# Mutations in a nanobody against a 4'-phosphopantetheinyl transferase superfamily protein

The starting design is a 119-residue nanobody that sits on a largely helical patch of its target, a 4'-phosphopantetheinyl transferase superfamily protein from Bacteroidota. All structures and outcomes described here are computed predictions, unverified by experiment.

Target sequence: MIVGVGTDIESISRFRKLWISKPSILSKLFYKSEVDYAINKEKPWETLAGIWCAKESVVKSLSSVHSLNVKEVEIGKPSPEKYQVNLSISELEEKEFLFWISISHSREYATAFCVAEVLMKCP

Starting nanobody: QVQLQESGGGLVQSGGSLRLSCAASRNISIGGRMGWYRQAPGNQRELVASIFPGGWIRYVDSVKGRFTISRDIAENTVYLQMNSLNPEDTAVYYCKGTEYTLTDDYDYWGKGTQVTVSS

A model of the two together, with the target as the first chain:
Amino acid sequence: MIVGVGTDIESISRFRKLWISKPSILSKLFYKSEVDYAINKEKPWETLAGIWCAKESVVKSLSSVHSLNVKEVEIGKPSPEKYQVNLSISELEEKEFLFWISISHSREYATAFCVAEVLMKCP
Amino acid sequence: QVQLQESGGGLVQSGGSLRLSCAASRNISIGGRMGWYRQAPGNQRELVASIFPGGWIRYVDSVKGRFTISRDIAENTVYLQMNSLNPEDTAVYYCKGTEYTLTDDYDYWGKGTQVTVSS
Repeated sequence: MIVGVGTDIESISRFRKLWISKPSILSKLFYKSEVDYAINKEKPWETLAGIWCAKESVVKSLSSVHSLNVKEVEIGKPSPEKYQVNLSISELEEKEFLFWISISHSREYATAFCVAEVLMKCP
Repeated sequence: QVQLQESGGGLVQSGGSLRLSCAASRNISIGGRMGWYRQAPGNQRELVASIFPGGWIRYVDSVKGRFTISRDIAENTVYLQMNSLNPEDTAVYYCKGTEYTLTDDYDYWGKGTQVTVSS
């Protein structure tokens, strides 16, 4: 059952500025795993902007069911076709959520879209 | 502009160690990514290790646990400590710096230093 959708858009140049002048802020906003993934790319700030949009989209997709902090959302990419969402709060571990995520960017903006589902095992 | 000068290359026996240094020509912090690349004859130049503005470090899998990158910001110098060398590490090692501005990236390359690991 779909419980929500979320989307977000972010200026890539904002993340480029943070990368250049205030990288310690980026260390506070992202998990080490997210940064490690991004630094494998030619423009890590573009990837981080996309990951941020994905994190915000997850928060928004669950807003009717549960209040989340963006810091509680970790985005992974275990395969080229799939994003993984890890939530760092124990109350949600009792429910099985499935997240469908798409991330896109242009030269200037990153965006993400998230559909959240509750697994139908316990209707 | 920034000039990068590598040093510390040479001939070493398998299992040995070398320390490469890369000195920037000016006391101005590059403020960007610094890294080591290598190129064996007939191959493409490949990443070995990078250090990023936030202090984040990346290694290629083949050198993890054997190589250590570090930076001395005050001296504008980046180091590569290479331990447990094997013949497959034989290559010309290049220092690379990437300076980021708000609109553009600027890459700087050293001339390279030869590392030869004998069996």

Numbering is sequential along each chain and follows no antibody scheme. In the binder's CDR2, F52, P53 and W56 gather around target W19, while R58 lies against target I39 and N40. In CDR3, Y100 meets target W19, I20 and W45. Target R16 forms hydrogen bonds with the backbone of binder T101, L102 and D104, and a salt bridge with binder D105.

All mutations are in the binder. Each variant is built on, and compared with, the best design so far, called the template.

## F52G

F52G is predicted to harm binding. The phenyl ring packs against target W19 and I39, and with glycine the nanobody cannot be placed reliably. This hydrophobic surface probably needs a side chain to cover it.

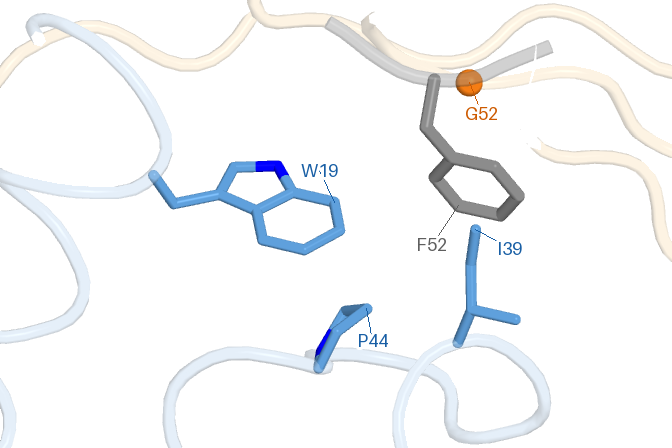
F52G beside target W19, I39 and P44, with the old side chain in gray, the new residue in orange and the target in blue. In every panel, a dashed line is a polar contact in that particular model; the description keeps to bonds found in a majority of the models.

## R33Y/D105E

With R33Y/D105E, recognition of the target is expected to deteriorate. In the template, R33 grazes target E42 and D105 pairs with target R16. The variant has no dependable pose, so the effects of removing one charge and extending the other cannot be separated.

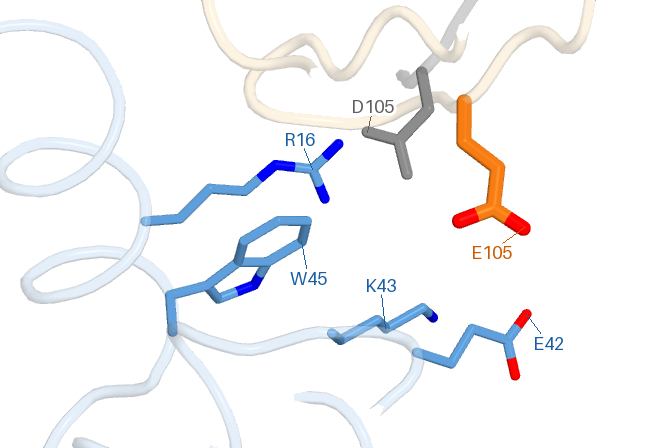
D105E with target R16, E42, K43 and W45.

## G54S/T103I

The computed verdict on G54S/T103I is a loss. Binder G54 only brushes target P23, as T103 does target R16. The variant's placement is uncertain, and these marginal contacts do not explain the result.

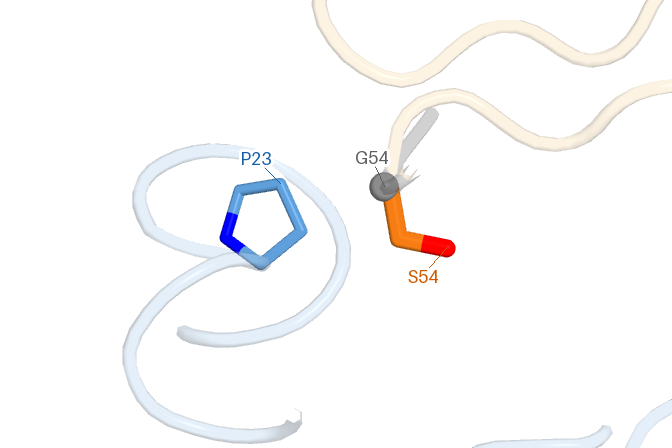
G54S near target P23, with the variant laid onto the template's pose.

## F52L/L102F

Following F52L/L102F, the target is predicted to be bound less well than by the template. Leucine replaces the ring facing target W19 and I39, while phenylalanine adds bulk where L102 meets target K17. No clear binding mode emerges, and either change could be responsible.

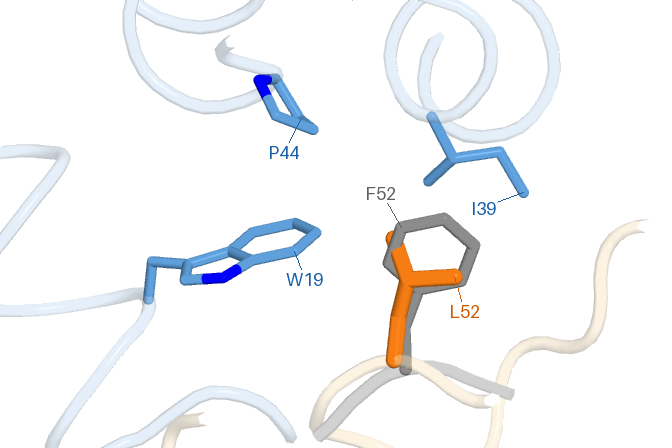
F52L with target W19, I39 and P44.

## P53R

The P53R variant is modelled as a looser binder than the template. Proline rests against target W19 and P23, whereas the arginine variant finds no settled position. A long, charged side chain may suit this nonpolar neighborhood poorly.

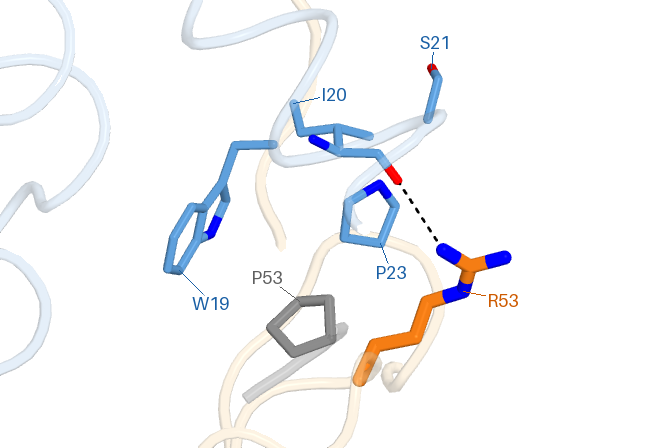
P53R with target W19, I20, S21 and P23.

## Y100P

For predicted binding, Y100P is harmful. Tyrosine covers target W19, I20 and W45, and the proline variant has no reliable pose. Proline both removes the aromatic ring and restricts the backbone, which may disturb the adjoining stretch that holds target R16.

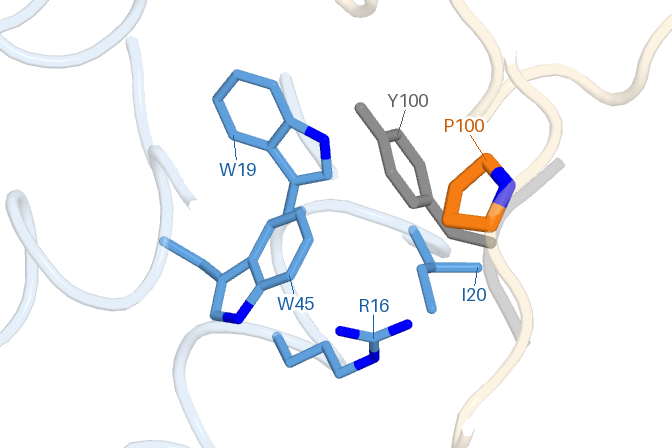
Y100P with target R16, W19, I20 and W45.

## P53Y/R58A

With P53Y/R58A, recognition is expected to improve, and the variant becomes the template. Y53 keeps no steady target contact, giving up proline's packing on target W19 and P23. A58 still touches target I39 but loses arginine's packing and hydrogen bond with target N40.

Elsewhere, the backbone of binder G31 gains a hydrogen bond to target W19, F52 reaches target P44 and W56 reaches target I39, while Y100 leaves target W19. The benefit may come from this reseating, though neither mutation can be credited alone.

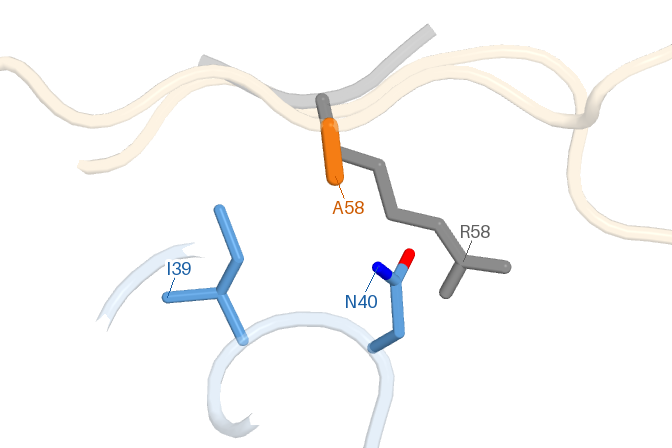
R58A with target I39 and N40.

## F52L/L102N

F52L/L102N registers as a large predicted loss. In the template, F52 spans target W19, I39 and P44, and L102 lies against target K17. The variant cannot be positioned with confidence. Both variants carrying F52L fare worse, which suggests that leucine covers too little surface, although each also changes L102.

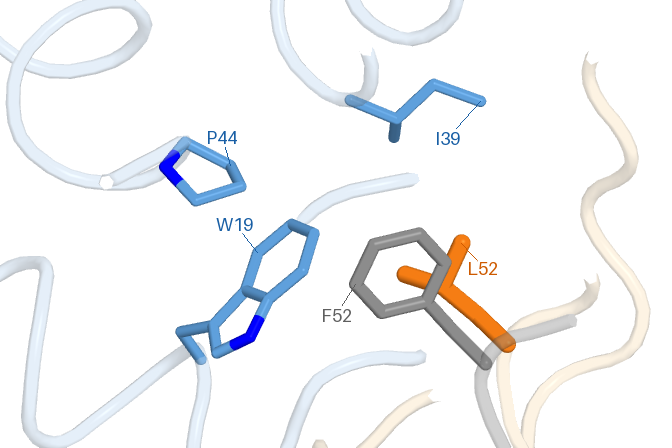
F52L beside target W19, I39 and P44.

## R33Y/Y59A

After R33Y/Y59A, modelled binding is far worse than the template's. R33 skims target I39, K41 and E42, and Y59 skims target N40. The variant lacks a credible pose. Losing a positive charge near target E42 may matter, but such light contacts do not account for so large a drop.

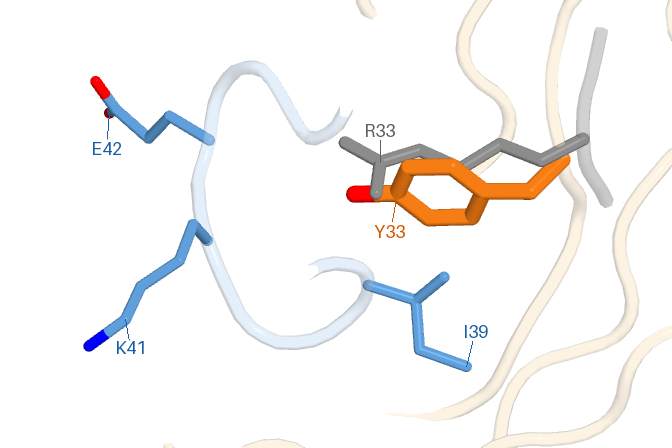
R33Y with target I39, K41 and E42.

## Y100N/T103N

Y100N/T103N is predicted to bind more loosely than the template. Y100 packs against target I20 and W45, while T103 hardly reaches target R16. The new contacts are unresolved, but a small, polar asparagine is plausibly a poor substitute for the ring.

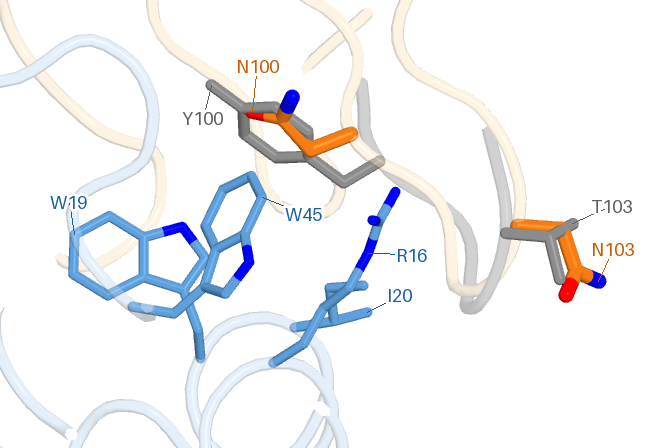
Y100N and T103N with target R16, W19, I20 and W45.

## F52W

F52W is strongly beneficial for predicted binding and is carried forward. Tryptophan retains the packing on target W19, I39 and P44 and adds a hydrogen bond to the backbone of target I39. The indole offers a broader face and an NH donor that phenylalanine lacks, which probably explains the gain.

Binder I30 also picks up target I20 and S21, and Y100 trades its contact with target I20 for a hydrogen bond to the backbone of target E42.

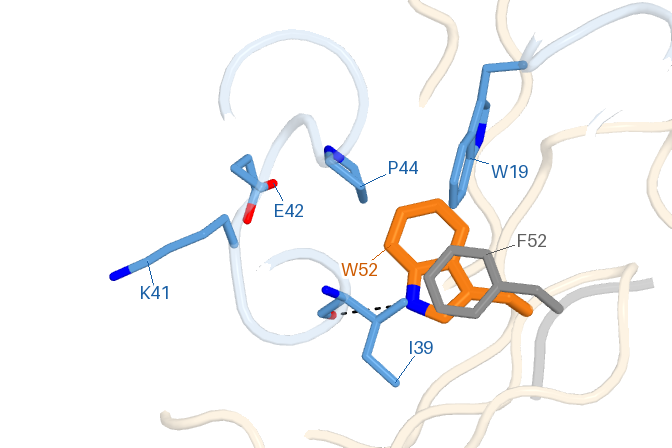
F52W with target W19, I39, K41, E42 and P44.

## T101N/D105E

Recognition is expected to decline with T101N/D105E. N101 preserves the backbone hydrogen bond to target R16, but E105 only grazes target R16 and K43, where D105 forms salt bridges. Binder W56 also loses target S27. Glutamate keeps the charge, so its extra length may misplace the carboxylate, though D105E is not tested alone.

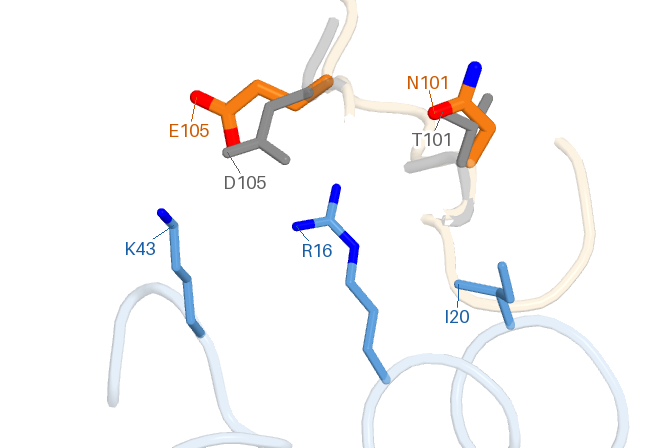
D105E and T101N with target R16, I20 and K43.

## R33T

The computed verdict on R33T is a large loss. In this template, R33 forms a salt bridge with target E42, and without it the nanobody has no well-defined placement. Threonine, short and neutral, presumably cannot replace that pairing.

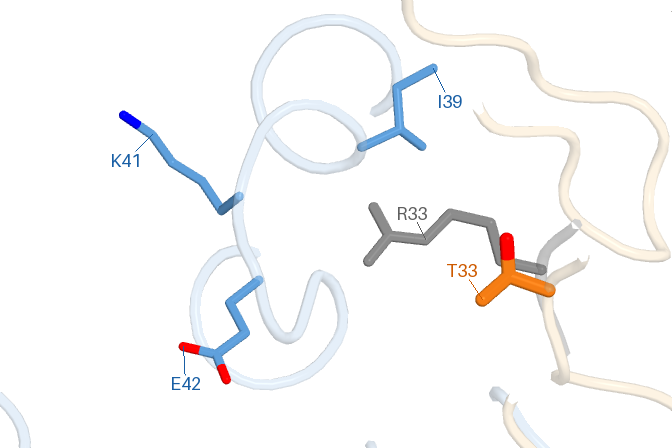
R33T with target I39, K41 and E42.

## I57R/L102I

Following I57R/L102I, the target is predicted to be held less well than by the template. Local contacts are unchanged: binder position 57 still brushes target I39, and I102 keeps the backbone hydrogen bond to target R16 and the packing on target K17 and I20. Y100 loses its hydrogen bond to the backbone of target E42, but the contacts give no clear cause.

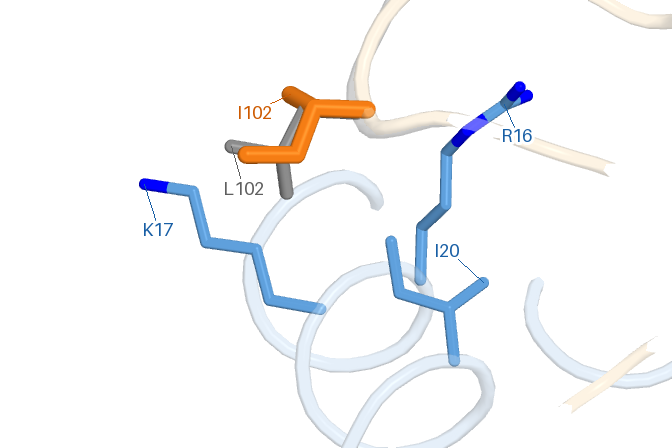
L102I with target R16, K17 and I20.

## W52Y/W56Y

W52Y/W56Y is modelled as a far looser binder than the template. Y52 still covers target W19, I39 and P44 but lacks the hydrogen bond to the I39 backbone. Y56 keeps target V35 and I39 and hydrogen-bonds to the backbone of target P23 and S27, yet no longer packs against those two or target W19.

Binder I30 and L102 lose target I20, while Y100 regains it and loses its bond to target E42. The new polar contacts apparently do not compensate for what the larger indoles provide.

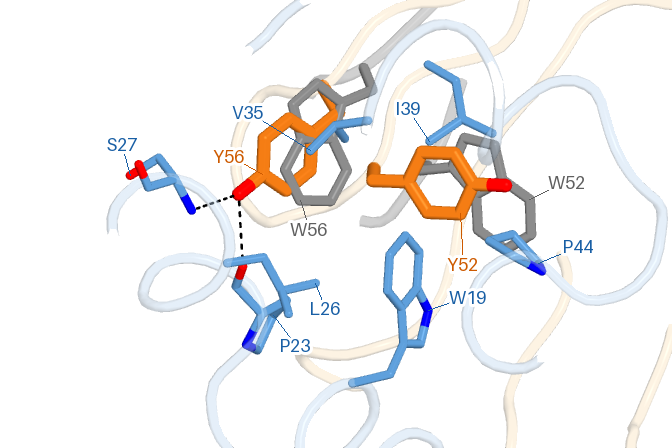
W52Y and W56Y with target W19, P23, L26, S27, V35, I39 and P44.

## G54I/K96R

G54I/K96R benefits predicted binding and becomes the template. Where glycine has no steady contact, I54 packs against target P23 and S24. R96 keeps lysine's salt bridge with target E42.

Binder R33 gains a hydrogen bond to the backbone of target E42 as Y100 loses its own, A58 reaches target N40, and W56 leaves target P23. Added nonpolar coverage is a plausible source of the gain, but the arginine may also contribute.

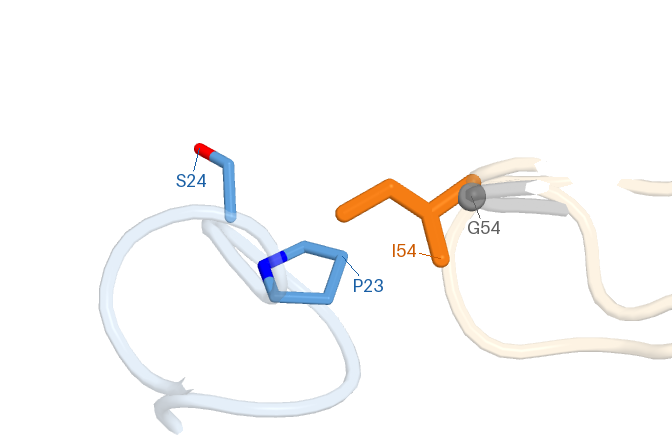
G54I with target P23 and S24.

## L102Q

With L102Q, recognition is expected to stay about the same, and the template is kept. Glutamine preserves the backbone hydrogen bond to target R16 and the packing on target K17. It loses target I20 but hydrogen-bonds to the backbone of target S13, an exchange that appears to balance out.

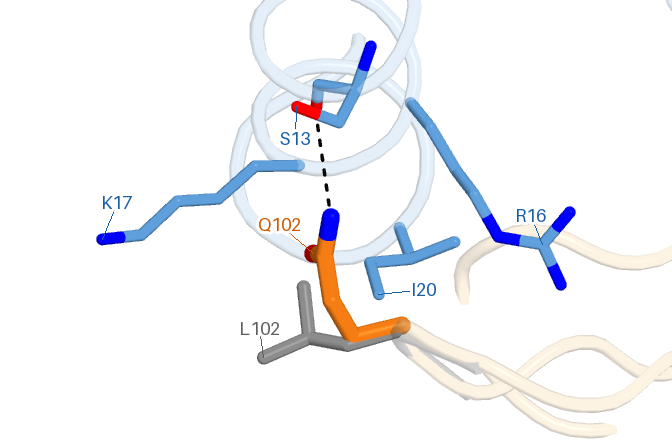
L102Q with target S13, R16, K17 and I20.

## The design carrying F52W/P53Y/G54I/R58A/K96R

The best design overall carries these five mutations. It is predicted to bind far better than the starting nanobody, and its interface is modelled with confidence.

Final sequence: QVQLQESGGGLVQSGGSLRLSCAASRNISIGGRMGWYRQAPGNQRELVASIWYIGWIAYVDSVKGRFTISRDIAENTVYLQMNSLNPEDTAVYYCRGTEYTLTDDYDYWGKGTQVTVSS

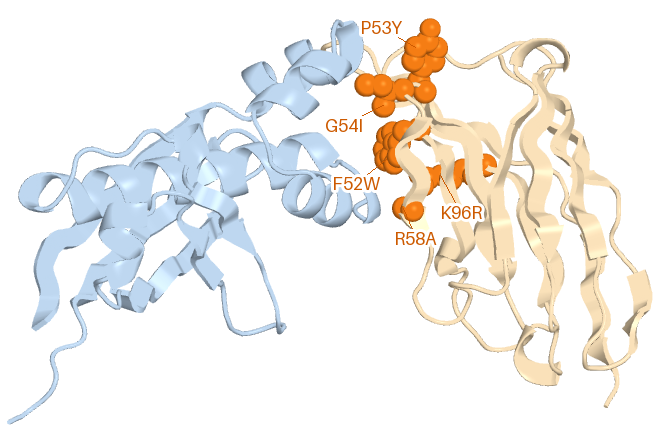
The whole final complex, with the target in pale blue, the binder in pale orange and the side chains that differ from the start as orange spheres.

## What the target wants from a binder

The predictions favor large aromatic side chains over target W19 and I39. The clearest case is tryptophan at binder position 52, which both packs and donates a hydrogen bond, with W56 alongside. The favored design surrounds these with Y53, a nonpolar I54 and a small A58, each supported only as part of a pair of mutations.

Around this core, the predictions favor complementary charges. Binder R33 and R96 pair with target E42, which also accepts a hydrogen bond from binder framework residue Y37, and binder D105 pairs with target R16 and K43. In CDR3, the Y100 ring covers target W45 and the backbone holds target R16, while position 102 accepts glutamine about as well as leucine.

They disfavor glycine at binder position 52, arginine at 53, proline at 100 and threonine at 33. On the weaker evidence of paired mutations, they also argue against leucine at 52, tyrosine at 33, asparagine at 100, glutamate at 105 and replacing both CDR2 tryptophans with tyrosine.